The target is a gamma-glutamylcyclotransferase family protein from Alphaproteobacteria, possibly a single domain of it: MTHRVFVYGTLKSGFPNHHLLKGCECFGGAASVPTYKMIENGFPVILPDPQGKPLAGEIYTVDDETLARLDRLEREGSSYDRKLIDVTLQLASGERLPTKAFIYVGREERFGRAFARGPFYETVNERGELDWKAGA

The starting design is a 91-residue minibinder: GAEALRRAVERYLEEARSAVPGYELADLEIVDDDFAVVVFRAPSGRLFYAVAQRLGPGRYAVALVSSPEAAKALEEKREDPPGAVDYDVPD

The site on the target has two main patches. One runs from Phe15 and Pro16 through Asn17 and His19 to Lys22, and it meets the binder's first helix, along with binder residues Tyr23, Phe48 and Leu64. The other includes the target's Gly42, Phe43, Leu73, Arg75 and Arg110. The binder covers this patch mostly with a loop and the strand that follows it, from Glu79 to Asp86.

All structures and effects here come from a prediction model, not from measurement, and real binding may differ. Each mutant is built on the current lead, the best design so far, and is compared with it.

## Mutant 1: Asp80→Ser

Changing the binder's Asp80 to serine is expected to reduce affinity sharply. In the starting design, this loop aspartate lies against the target's Arg75 and forms a salt bridge with it, a pairing of opposite charges. Serine is shorter and neutral, so it cannot do the same job. The model finds no reliable binding position for the mutant, which suggests that the charge pair helps anchor the loop. The starting design remains the current lead.

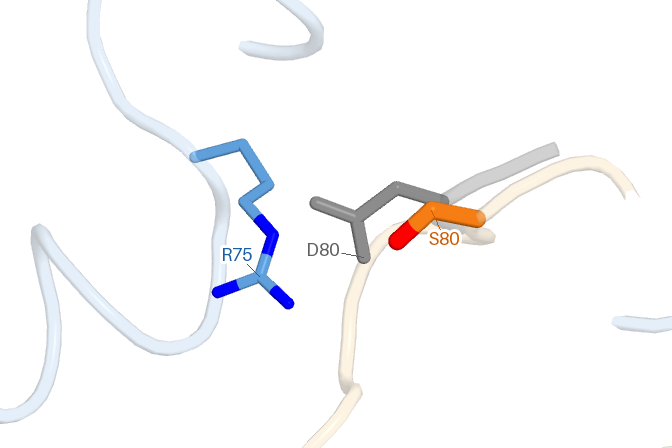
Asp80→Ser beside the target's Arg75, with the old side chain in gray, the new one in orange and target residues in blue. Each close-up shows one of several predicted models, with close polar atoms joined by dashes; only those that persist from model to model count as bonds in the text.

## Mutant 2: Ala84→Lys

With Ala84→Lys, a large drop in affinity is expected. Ala84 sits in the binder's fifth strand and works through its backbone, which hydrogen bonds to the backbone of the target's Leu73 and to Arg75. Such bonds need the two chains to come close. A long lysine may get in the way, and it also brings positive charge near Arg75. The complex is no longer predicted with confidence, and alanine stays.

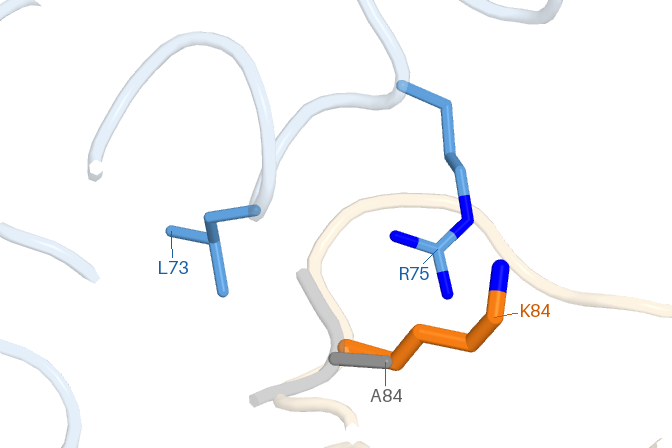
Ala84→Lys with the target's Leu73 and Arg75.

## Mutant 3: Val65→Ile

Val65→Ile is expected to leave affinity essentially unchanged. The binder's loop valine only grazes the target's Gly42, and the slightly larger isoleucine rests against it properly. Elsewhere, the binder's Pro82 gains contact with the target's Phe111, while the binder's Tyr12 loses its hydrogen bond to the backbone of the target's Asn17. These small shifts may cancel out, and the current lead keeps valine.

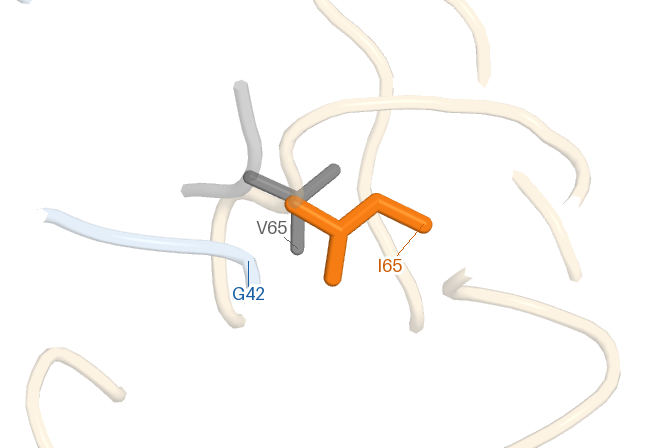
Val65→Ile next to the target's Gly42.

## Mutant 4: Lys77→Asp

Swapping the binder's Lys77 for aspartate is expected to enhance affinity. Neither side chain makes a lasting contact with the target from this loop position, so the contacts do not explain the gain. One possibility is that a more negative loop suits a surface carrying the target's Arg75 and Arg110. Another is that aspartate favors the loop's bound shape. This mutant becomes the current lead, and Asp77 is carried forward.

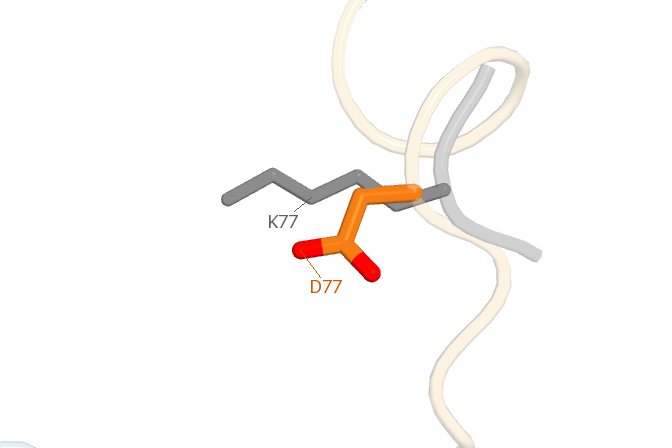
Lys77→Asp, with no target residue close enough to be drawn.

## Mutant 5: Ser18→Glu and Pro81→Tyr

Together, Ser18→Glu and Pro81→Tyr are expected to reduce affinity. In the binder's first helix, Glu18 keeps the backbone hydrogen bond that serine makes to the target's Lys22, but forms no salt bridge with it. In the loop, Tyr81 lies against the target's Phe43, as proline does.

The differences appear nearby. Binder residues Gly83 and Ala84 lose backbone hydrogen bonds to the target's Glu74 and Leu73, respectively, and the binder's Val65 replaces Ala70 in touching the target's Gly42. A bulky tyrosine in place of a rigid proline could be shifting the loop, but this pair cannot show which mutation is responsible. Neither is kept.

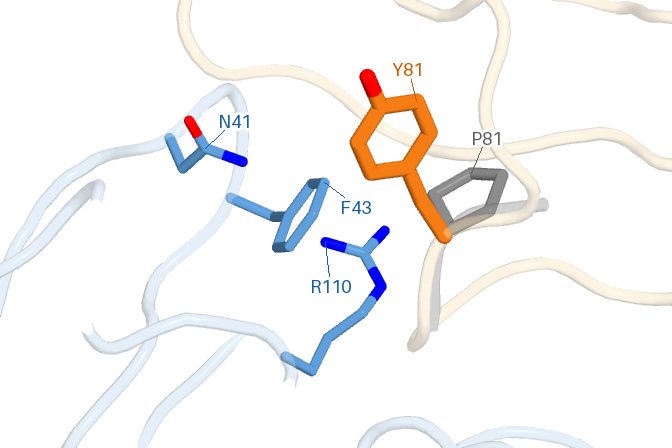
Pro81→Tyr among the target's Asn41, Phe43 and Arg110.

## Mutant 6: Glu15→Thr and Asp86→Tyr

Affinity is expected to fall steeply when Glu15→Thr is combined with Asp86→Tyr. In the current lead, the binder's Glu15 rests on the target's His19, and the binder's Asp86 forms a salt bridge with the target's Arg75. Threonine is shorter than glutamate and less comfortable in a helix, while tyrosine replaces a compact charge with a large neutral ring. Either could explain why the model cannot place this mutant reliably, and both mutations are dropped.

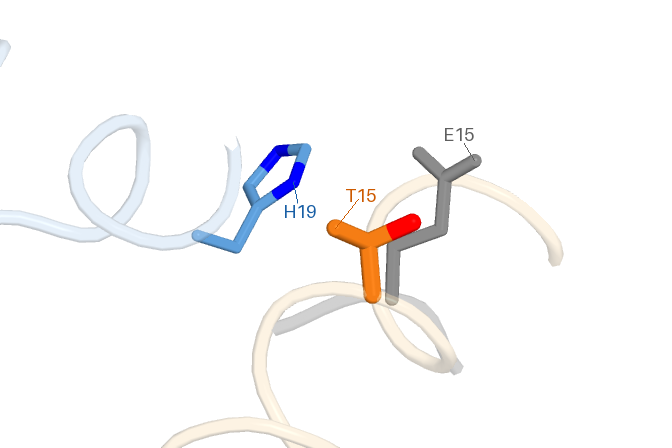
Glu15→Thr near the target's His19, with the mutant overlaid on the earlier design's pose.

## Mutant 7: Pro81→Val

On its own, Pro81→Val is expected to reduce affinity. Valine touches the target's Phe43 just as the binder's proline does, so no lost contact accounts for the result. Proline restricts the backbone, however, and the binder's Pro81 and Pro82 may together hold the loop in a shape ready to bind. Losing that stiffness could also have contributed to the result with tyrosine here. The current lead is unchanged.

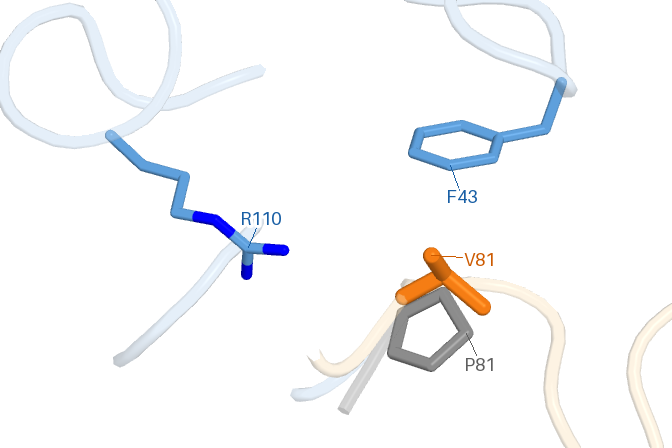
Pro81→Val with the target's Phe43 and Arg110.

## Mutant 8: Ala84→Lys

Ala84→Lys, now made on the design carrying Asp77, is again expected to reduce affinity greatly. As before, the model gives no dependable complex in place of the close backbone contacts between the binder's alanine and the target's Leu73 and Arg75. The extra negative charge at binder position 77 does not appear to make lysine any more acceptable, and Ala84 is retained.

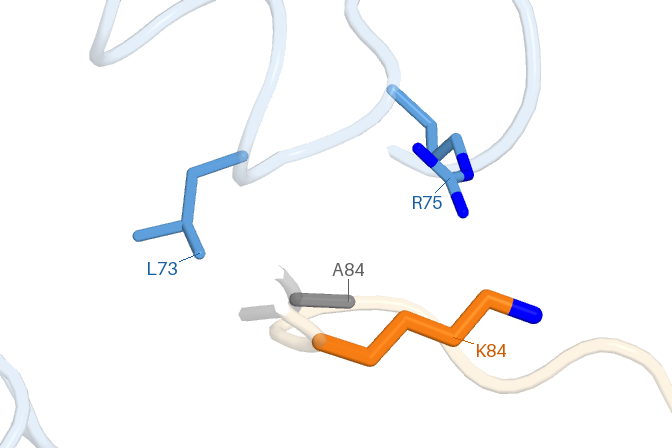
Ala84→Lys beside the target's Leu73 and Arg75.

## Mutant 9: Leu64→Met and Asp86→Leu

The pairing of Leu64→Met with Asp86→Leu is expected to bring a major reduction in affinity. From the binder's fourth strand, Leu64 contacts the target's Thr10, Pro16 and Asn17. Methionine keeps Thr10 and Pro16 but trades Asn17 for Phe15. At binder position 86, leucine still touches the target's Arg75, but has no charge for a salt bridge.

The binder's Pro82 and Gly83 also lose their contacts with the target's Glu74. The missing salt bridge is a plausible cause, although methionine may share the blame. Both mutations are left behind.

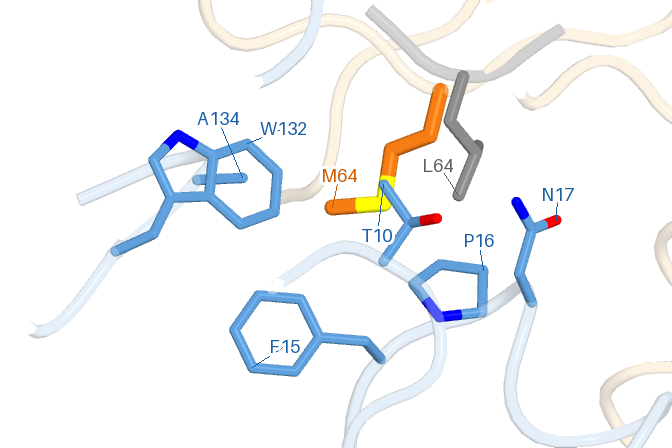
Leu64→Met among the target's Thr10, Phe15, Pro16, Asn17, Trp132 and Ala134.

## Mutant 10: Asp86→Glu

Asp86→Glu is expected to reduce affinity by a wide margin. Glutamate keeps the negative charge and adds just one methylene group, yet the model no longer settles on a binding position. Charge alone therefore seems insufficient. The salt bridge from the binder's strand to the target's Arg75 may depend on aspartate's exact reach, which would also fit the poor predictions for the mutants containing Tyr86 and Leu86. Aspartate stays.

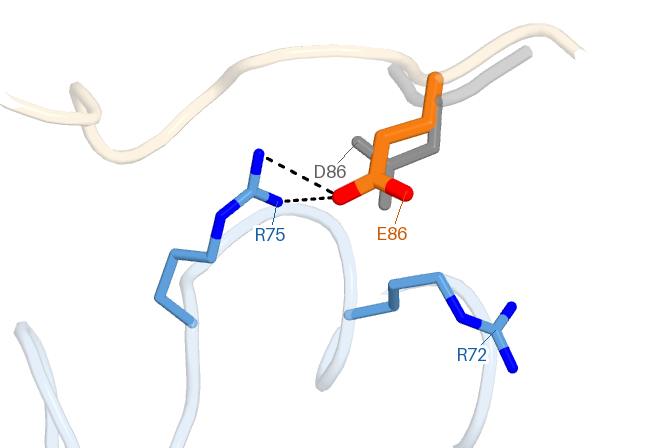
Asp86→Glu near the target's Arg72 and Arg75.

## Mutant 11: Glu79→Ser

Lower affinity is expected for Glu79→Ser. The binder's glutamate reaches out from the loop to form a salt bridge with the target's Arg110, whereas serine hardly reaches that arginine. A new contact between the binder's Ser66 and the target's Glu40 apparently does not make up the difference. The penalty is milder than for serine at binder position 80, suggesting that this salt bridge has more of a supporting role. The current lead keeps Glu79.

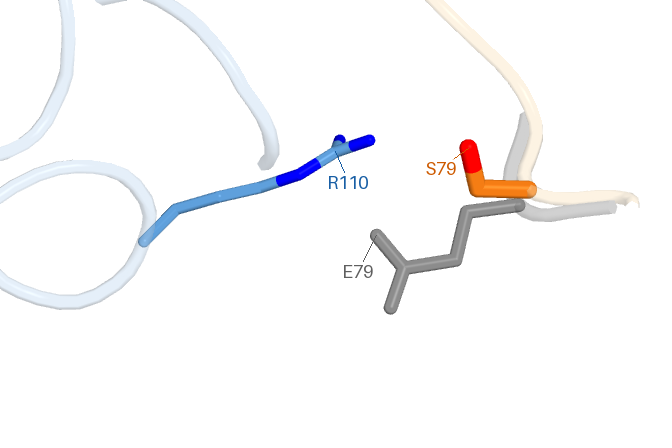
Glu79→Ser beside the target's Arg110.

## Mutant 12: Leu64→Ala and Ser66→Asn

Making both Leu64→Ala and Ser66→Asn is expected to reduce affinity. The small alanine retains contact with the target's Pro16 but no longer reaches Thr10 or Asn17. Asparagine adds a hydrogen bond to the target's Glu40 and touches Ala134. It keeps serine's backbone pairing with the target's Gly42 but loses the one with Gly135.

The surrounding patch loosens too. The binder's Tyr23 and Phe48 lose contact with the target's Pro16 and Phe15, respectively, and the binder's Tyr12 loses its bond to the backbone of the target's Asn17. Leu64 may support this cluster, though the effects of the mutations cannot be separated. Neither is adopted.

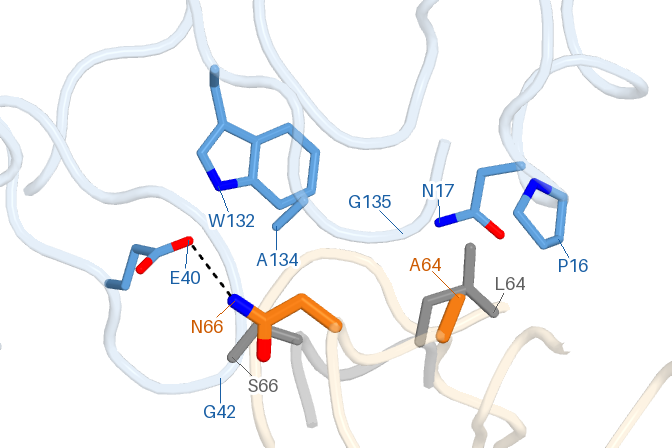
Ser66→Asn and Leu64→Ala with the target's Pro16, Asn17, Glu40, Gly42, Trp132, Ala134 and Gly135.

## Mutant 13: Ser18→Asp and Pro81→Val

Ser18→Asp together with Pro81→Val is expected to enhance affinity. The binder's Asp18 keeps the backbone hydrogen bond to the target's Lys22 and adds a salt bridge with it, which glutamate at this position does not form. Val81 takes over proline's contact with the target's Phe43.

Pro81→Val alone is expected to reduce affinity in this same background, so the gain points to Asp18, probably through its new charge pair. This mutant becomes the current lead, and both mutations are carried forward.

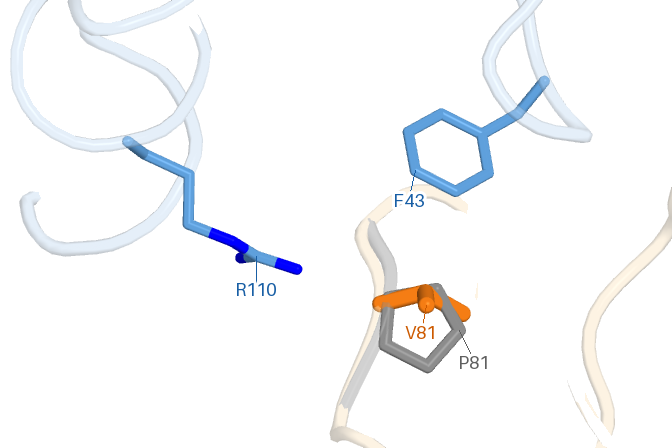
Pro81→Val alongside the target's Phe43 and Arg110.

## Mutant 14: Ala84→Trp

A severe loss of affinity is expected from Ala84→Trp. As with lysine, the model cannot position the binder with confidence. Tryptophan is uncharged, so size is the simplest explanation covering both substitutions. A large side chain probably keeps the binder's strand from approaching the target's Leu73 and Arg75 closely enough to form alanine's backbone hydrogen bonds. Ala84 remains.

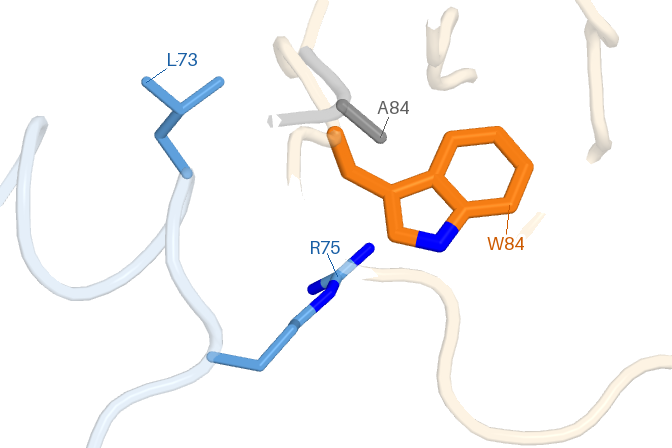
Ala84→Trp next to the target's Leu73 and Arg75.

## Mutant 15: Phe48→Leu and Pro82→Leu

Combining Phe48→Leu with Pro82→Leu is expected to reduce affinity drastically. Phe48, in the binder's third strand, lies against the target's Phe15 and Pro16. The binder's Pro82 nestles among the target's Phe43, Glu74, Ser79, Tyr80 and Phe111. Leucine is hydrophobic too, but offers neither phenylalanine's flat ring nor proline's compact, rigid shape. No trustworthy complex emerges, and with both patches altered, the cause could lie in either. The current lead stands.

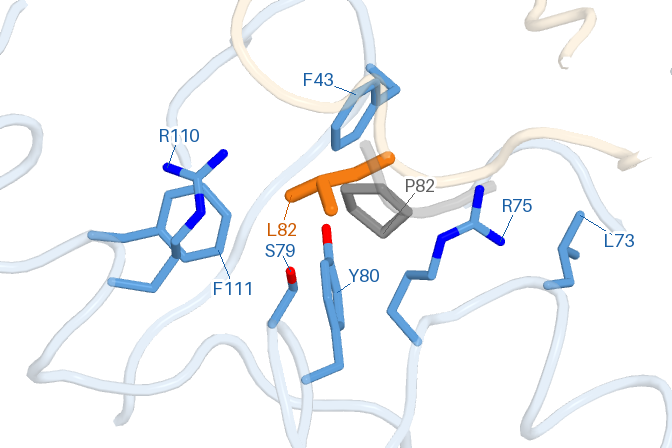
Pro82→Leu among the target's Phe43, Leu73, Arg75, Ser79, Tyr80, Arg110 and Phe111.

## Mutant 16: Tyr23→Leu

Tyr23→Leu is expected to enhance affinity substantially. Both side chains touch the target's Pro16 from the loop after the binder's first helix. With leucine, the binder's Ala16 and Ala19 also come into contact with Pro16, suggesting that the smaller side chain lets the helix settle more snugly around the proline ring.

There are trade-offs. The binder's Asp18 now lies against the target's Lys22 and keeps its salt bridge, but loses the backbone hydrogen bond. The binder's Ala19 leaves Lys22, and its Tyr12 gives up the bond to the backbone of the target's Asn17. Better nonpolar packing seems to outweigh these losses, and this mutant becomes the current lead.

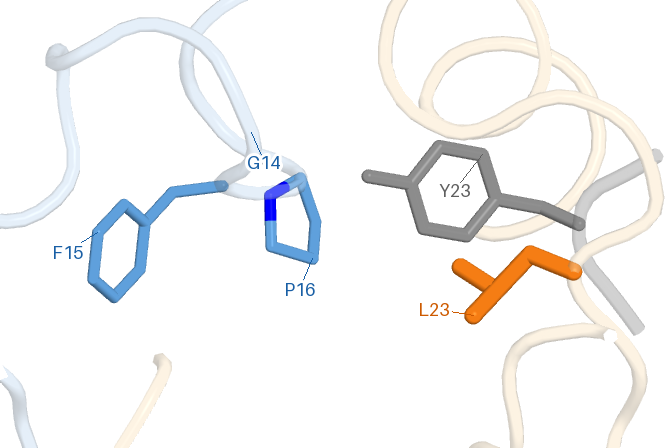
Tyr23→Leu with the target's Gly14, Phe15 and Pro16.

## The resulting design

The best design overall carries Ser18→Asp, Tyr23→Leu, Lys77→Asp and Pro81→Val. Its interface is predicted with confidence, and its expected affinity is far higher than that of the starting design.

Its sequence is: GAEALRRAVERYLEEARDAVPGLELADLEIVDDDFAVVVFRAPSGRLFYAVAQRLGPGRYAVALVSSPEAAKALEEDREDVPGAVDYDVPD

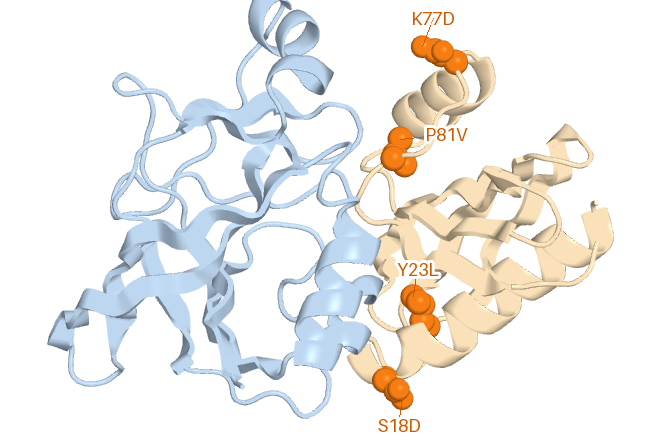
The final complex, with the target in pale blue, the binder in pale orange and the side chains that differ from the start as orange spheres.

## What this target wants

Around the target's Phe15 and Pro16, the predictions favor closely fitting nonpolar side chains. The binder supplies Ala16, Ala19, Val20, Leu23, Phe48 and Leu64, with leucine strongly preferred over tyrosine at position 23. Phe48 and Leu64 look worth keeping, though they are only changed in double mutants. Binder residues Tyr12 and Ser66 add hydrogen bonds, to the target's Asn17 and to its Gly42 and Gly135, respectively.

The target's positive charges call for well-placed acids on the binder: Asp80 and Asp86 for Arg75, Glu79 for Arg110, and Asp18 for Lys22. Aspartate is also favored over lysine at binder position 77, without a direct contact.

Along the target's Phe43 and Leu73, the favored designs keep the binder's compact Pro82, Gly83 and Ala84. Valine at binder position 81 is tolerated alongside Asp18, but proline is preferred in the direct comparison. Above all, the predictions argue against a large side chain at binder position 84, against removing the acids that face the target's arginines, and against assuming that glutamate can stand in for Asp86.